A protein surface that mixes greasy side chains with charged ones poses a chemical puzzle: a binder has to cover the first kind without cutting the second off from water or a partner. This site on a thioredoxin domain-containing protein from Flavobterium has both, spread over two terminal helices and the nearby loops.

The target sequence is: MKNLKLVVALFLVSFGAFAQTESKVYAVVTKADWCPTCKEHGTRVITEVLPLYKEPVVSILVYDVTDSETKKASSVALESLGIDKEITKRNVTGEIAFINAKTKKIISRISVAKSNEQIKKAFDQAIIKSKLN

The starting design, a 71-residue minibinder with two helices, is: DEKEELIRFFIKAITNFFYEQGKQFIKDVEELKEYGLSEELIEEYTRQFFKKMRKKFKASLFVLYLMIHAD

Computed backbone of the complex, before any changes:
Amino acid sequence: MKNLKLVVALFLVSFGAFAQTESKVYAVVTKADWCPTCKEHGTRVITEVLPLYKEPVVSILVYDVTDSETKKASSVALESLGIDKEITKRNVTGEIAFINAKTKKIISRISVAKSNEQIKKAFDQAIIKSKLN
Amino acid sequence: DEKEELIRFFIKAITNFFYEQGKQFIKDVEELKEYGLSEELIEEYTRQFFKKMRKKFKASLFVLYLMIHAD
């Protein structure tokens, strides 16, 4: 009986019987003033795409790696959210990384060089994936 | 007995899980519509959600079967 109770408890935990069902996506935009992709496409994405995605479903975060000061300053939010290591493992300027706020794992990434339609689709897919996990 | 109590607890836990998942699904579809996601994407989400629920239901029935036949 003790072993059966343990097996059932472990199953229910892995099943998600006690898990929260709320979902959120962190969209982390990595940028730098010296980044050609950021210079060419950044304003368009900031003005035409990012305003479509807002709290509470999406939190947009900027990781500015222009220099050590901007990097340190922008790292504070990532550290407080527990996603700094996941972001810094593969850090590409001019890229949006979508992170599941619950699991702290990368969902997907997309370059700001892609079309508005492609970036919007990437956001929408990340939102859907976050609700499935 | 202890086995019967465990089975009742298990049934209650999985019943509550599926009930809460159903409530959350309705809320999530409304949220996706308000966000302006396409009907195609919402249908894709719906298919993936119920595929996941079918898998969980099958798993829960398998565990229940094992519990009933455990010594």
């Amino acid at each position: 009986m003790k072993n059966l109770k343990l097996v059932v408890a472990l199953f229910l935990v892995s099943f998600g019987a006690f898990a929260q069902t709320e979902s959120k996506v962190y969209a982390v935009v990595t940028k730098a003033d010296w980044c050609p992709t950021c210079k060419e496409h950044g304003t368009r994405v900031i003005t035409e795409v990012l305003p479509l995605y807002k709290e509470p479903v999406v939190s947009i975060l900027v990781y500015d790696v222009t220099d050590s000061e901007t990097k340190k300053a922008s790292s504070v939010a990532l550290e407080s959210l527990g996603i700094d290591k996941e972001i810094t493992k593969r850090n590409v300027t001019g890229e949006i990384a979508f992170i599941n706020a619950k699991t702290k794992k990368i969902i997907s990434r997309i370059s700001v060089a892609k079309s508005n339609e492609q970036i919007k689709k990437a956001f929408d897919q990340a939102i859907i994936k976050s609700k499935l996990n | 007995d202890e086995k019967e109590e465990l089975i009742r607890f298990f049934i209650k836990a999985i019943t509550n899980f599926f009930y809460e998942q159903g409530k959350q699904f309705i809320k999530d579809v409304e949220e996706l519509k308000e966000y302006g996601l396409s009907e195609e994407l919402i249908e894709e989400y719906t298919r993936q959600f119920f595929k996941k629920m079918r898998k969980k239901f099958k798993a829960s029935l398998f565990v229940l079967y094992l519990m009933i036949h455990a010594d």

The binder's ends lie along the target's N-terminal helix, around V8, F11, L12 and F15. Its middle, including the connecting loop, meets target Y53, V57 and the C-terminal stretch from D124 to L132.

All structures and outcomes here are computed, with designs compared by a model's score rather than by experiment. Each trial mutates the best binder so far, called the parent.

What does F17Y + F18Y + Q21K + L41K do? The variant is inferior by the score. Both new tyrosines still touch target F15, and position 21 still only grazes target T21. On the second helix, binder K41 keeps the leucine's contact with target I128 but loses D124, despite their opposite charges. A lysine may suit that partly nonpolar spot poorly, though four simultaneous mutations leave the cause open.

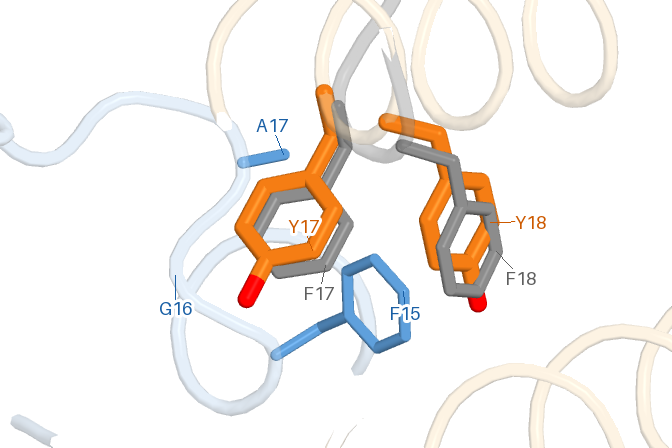
F17Y and F18Y beside target F15, G16 and A17, with old side chains gray, new ones orange and target residues blue. In every panel, a dashed line is a polar contact in that particular model; the text follows the consensus of the predictions, so the two can differ.

How does F18L + Q24Y fare? It is also inferior by the score. Binder L18 no longer holds target F15, and Y24 trades a hydrogen bond to target T21 for packing against Q20. Binder F9 also loses target L12, so the cost may come from a wider shift along the first helix.

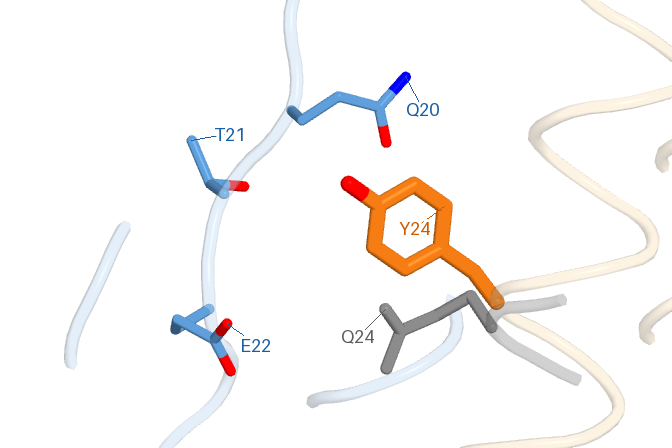
Q24Y near target Q20, T21 and E22.

What about K33E + L37Y? This pair is far superior by the score and becomes the parent. In the binder's loop, L37 lay against target D124 and I128. Y37 instead reaches target Y53, V57 and I127 and hydrogen-bonds to the backbone of K54, taking over much of the role of binder Y35, which moves to target P56.

A tyrosine can cover nonpolar side chains with its ring while its hydroxyl satisfies a backbone group. That is the likely source of the gain, since position 33 has no stable contact before or after, but neither mutation is tested alone.

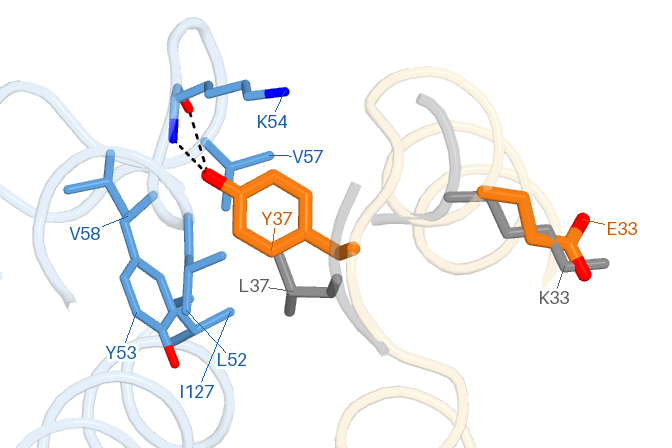
L37Y and K33E, with the old binder laid onto the new pose, and target Y53, K54, V57 and I127.

Where does E20S + Q24M + L41N + K52Q lead? To a design far inferior by the score, which the model cannot place reliably. In the parent, L41 rests on target D124, I127 and I128, while binder Q24 and K52 hydrogen-bond to target Q20 and the L132 backbone, respectively. Putting a small polar asparagine against two isoleucines is one plausible cause.

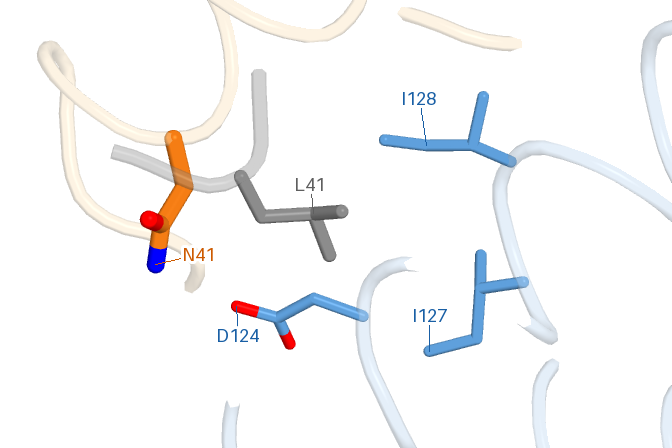
L41N laid onto the parent's pose, by target D124, I127 and I128.

Does A59L + S60T change anything? By the score it is about level with the parent, which stays. Both second-helix side chains grow but keep their partners, target F11 for position 59 and target F15 for position 60.

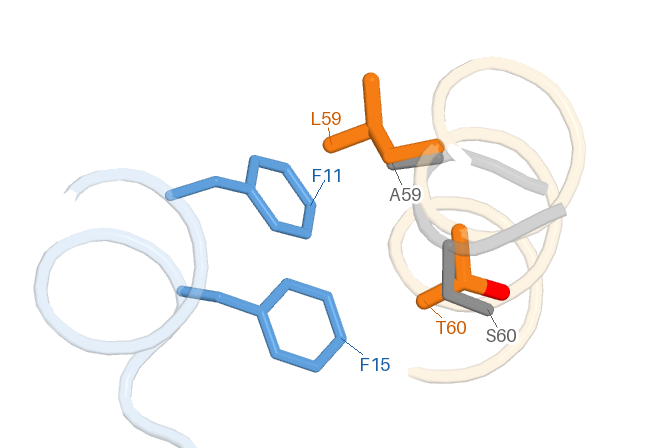
A59L and S60T next to target F11 and F15.

What happens with Y35F + Y45D? The result is far inferior by the score, with no trustworthy arrangement of the complex. The parent's Y45 covers target I128, K131 and L132, and a short, charged aspartate is probably a poor cover for so much hydrocarbon. The hydroxyl removed from binder position 35, beside target P56, may matter too.

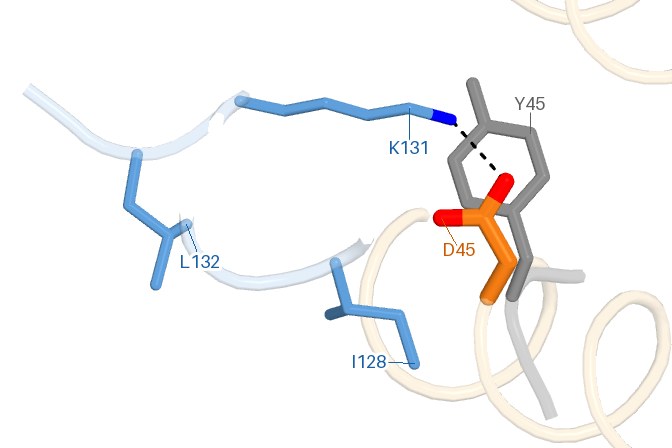
Y45D with target I128, K131 and L132.

And V63I + A70L, near the binder's C-terminus? The score is essentially unchanged, and neither mutation is kept. Binder I63 sits on target F11 as the valine did, while L70 gives up the alanine's faint touch on target L4.

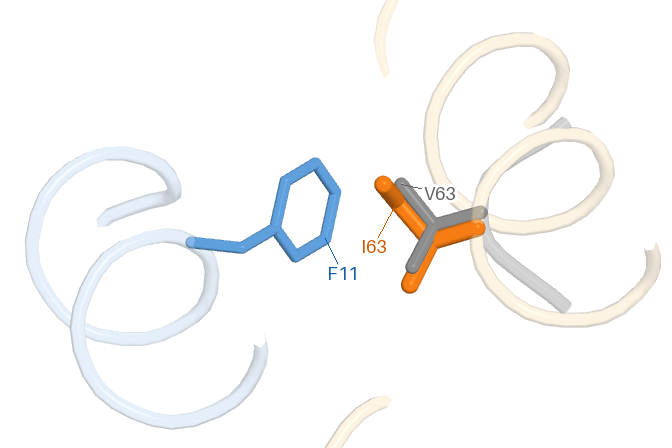
V63I beside target F11.

How does E20R + L32G + L41K + Y45F compare? It is far inferior by the score, and its placement is too uncertain to read. The parent's L32 lies on target V57 and K131, and glycine both removes that side chain and tends to loosen a helix. L41K also brings a charge toward target I127 and I128. Either could contribute.

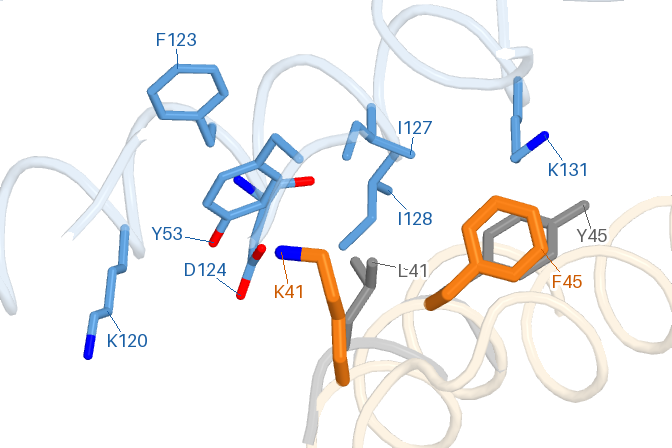
L41K and Y45F laid onto the parent's pose, near target D124, I127, I128 and K131.

What comes of L6F + Y37W? By the score, this pair is far inferior. Binder F6 keeps the leucine's partners, target L4, K5 and V8. W37, however, lies on target D124, I127 and I128, without the tyrosine's contacts to Y53 and V57 or its bond to the K54 backbone. This suggests that the loop needs tyrosine's shape and hydroxyl more than aromatic bulk.

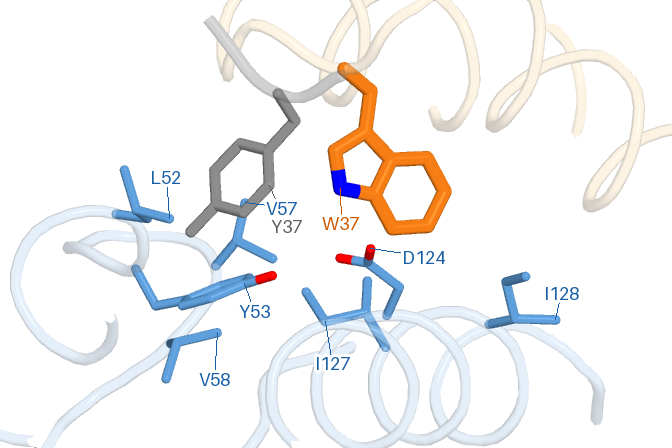
Y37W among target Y53, V57, D124, I127 and I128.

What is the effect of F18Q + M67F? It roughly ties by the score, so the parent stands. Binder Q18 lets go of target F15, and position 67 moves from target V8 to M1 and V7. Binder A13 and I14 pick up target F11 while binder L6 loses contacts, so this end seems able to rearrange at little cost.

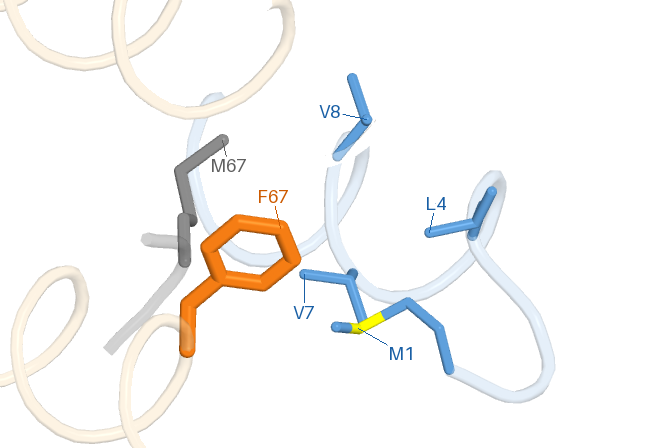
M67F near target M1, L4, V7 and V8.

How about F9A + F18S + Q24M + Y45I? The score stays about the same, and the set is not adopted. Binder positions 9 and 18 release target L12 and F15, and M24 replaces a hydrogen bond to target Q20 with simple packing. Binder I45 keeps target I128, K131 and L132, which suggests that a nonpolar side chain can serve there without a ring.

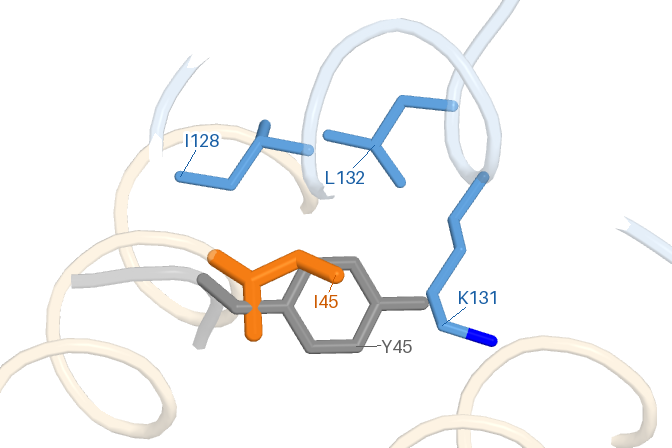
Y45I against target I128, K131 and L132.

What follows from E20D + Y35M + L41I + E44R? The variant is far inferior by the score. Binder M35 occupies target Y53, V57 and I127, while binder Y37 turns to target D124 and loses its bond to the K54 backbone. Binder I41 only brushes target I128, and R44 loses the glutamate's contact with it. Displacement of Y37 and thinner packing nearby are both reasonable suspects.

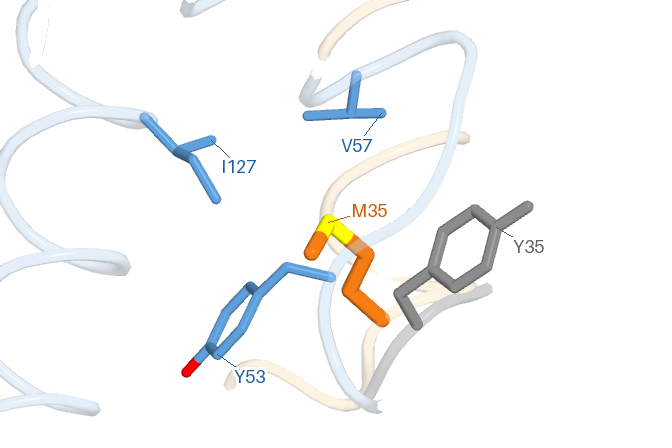
Y35M, with the old binder laid onto the new pose, by target Y53, V57 and I127.

What does F50N + K56I + A59L + S60T bring? It is superior by the score, and all four mutations pass into the new parent. Binder K56 touched target F15 and hydrogen-bonded to its backbone, whereas I56 gives up that bond and lies against both F15 and F18 of the target. Binder T60 now spans target F11 and F15, L59 stays on target F11, and binder Q21 gains a bond to the target's Q20 backbone.

Since A59L + S60T made little difference alone, the gain probably involves the other two mutations. A nonpolar isoleucine beside two phenylalanines is the natural explanation, although position 50, with no lasting target contact, could act indirectly.

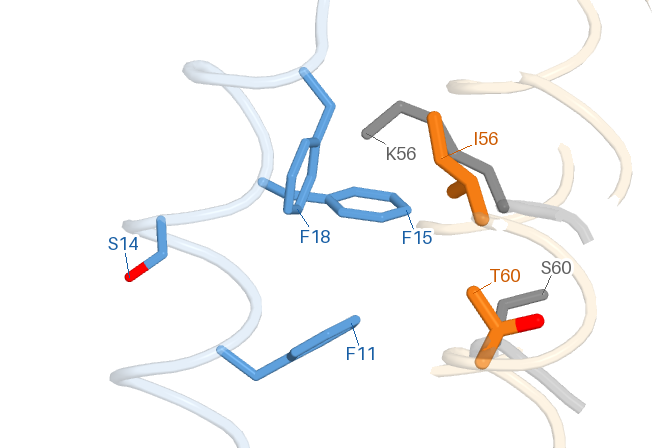
K56I and S60T with target F11, S14, F15 and F18.

How does A13I + Q21L + E31V + L41F turn out? Far inferior by the score, and the model finds no dependable pose. E31V removes the charge behind a salt bridge to target K131, and Q21L removes an amide where the parent bonds to the target's Q20 backbone. The other two add bulk near target L12 and I128. Their effects cannot be separated.

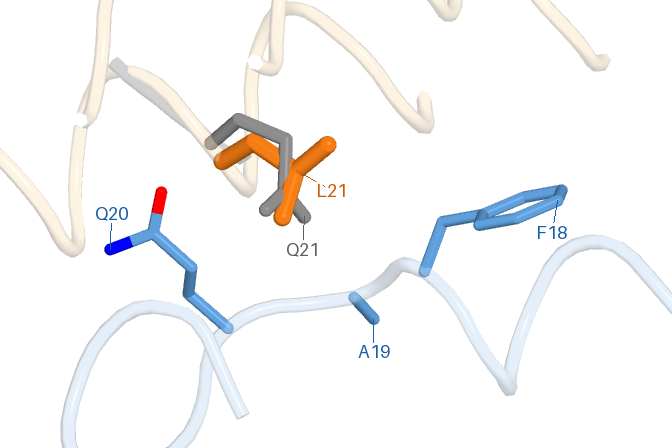
Q21L laid onto the parent's pose, near target F18, A19 and Q20.

Does Q21E + L59I move the score? Hardly, and the parent is retained. Binder E21 preserves the contact with target A19 and the bond to the Q20 backbone, while binder I59 rests on target F11 as the leucine did.

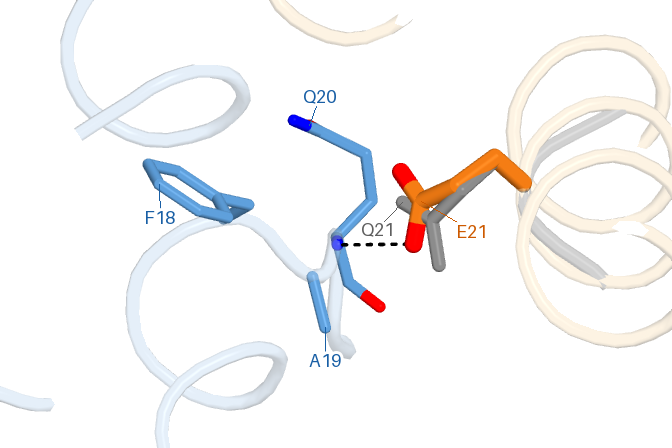
Q21E beside target F18, A19 and Q20.

What results from L41F + E44Q? The design is far inferior by the score. Binder F41 still meets target D124, I127 and I128, and Q44 still meets target I128, so the local contacts do not explain the drop. Elsewhere, binder Y37 loses its bond to the target's K54 backbone and binder Q48 its bond to target Q125, perhaps because the larger ring nudges its neighbors.

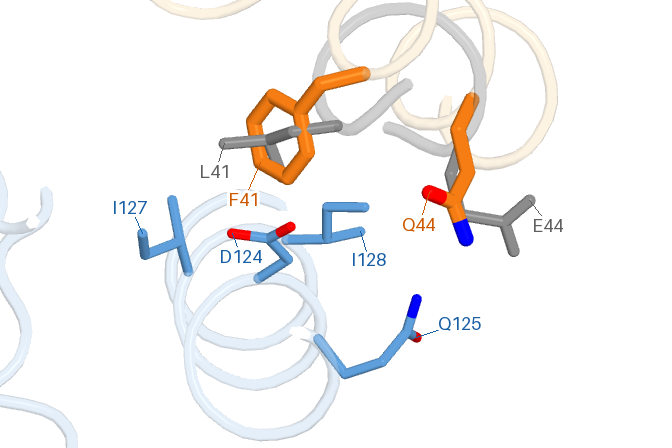
L41F and E44Q by target D124, Q125, I127 and I128.

The best design overall carries K33E + L37Y + F50N + K56I + A59L + S60T. It is far superior to the start by the score, and its interface is predicted with confidence.

Its sequence is: DEKEELIRFFIKAITNFFYEQGKQFIKDVEELEEYGYSEELIEEYTRQFNKKMRKIFKLTLFVLYLMIHAD

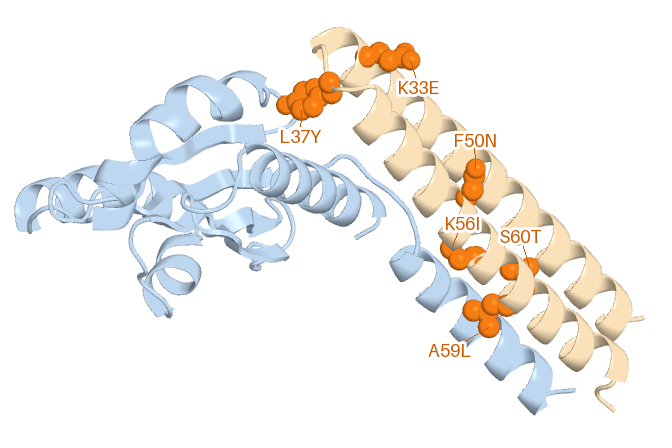
The final complex, with the target pale blue, the binder pale orange and side chains that differ from the start as orange spheres.

The predictions favor a tyrosine at binder position 37, lying on target Y53, V57 and I127 and bonded to the K54 backbone. Around it they favor binder L32, Y35 and L41, plus a sizeable hydrophobic side chain at 45, with D28 and E31 pairing with target K131. Against the target's F11, F15 and F18, they favor isoleucine at 56, accompanied by leucine or isoleucine at 59 and threonine at 60. Glutamine or glutamate serves at 21, and binder positions 9, 63, 67 and 70 appear forgiving.

The changes to avoid cluster around the binder's loop: tryptophan at 37, glycine at 32, aspartate at 45, and replacements of Y35 or L41. Each is tried only alongside other mutations, but every variant carrying one is inferior by the score, whether L41 gives way to a charged, polar, branched or aromatic side chain.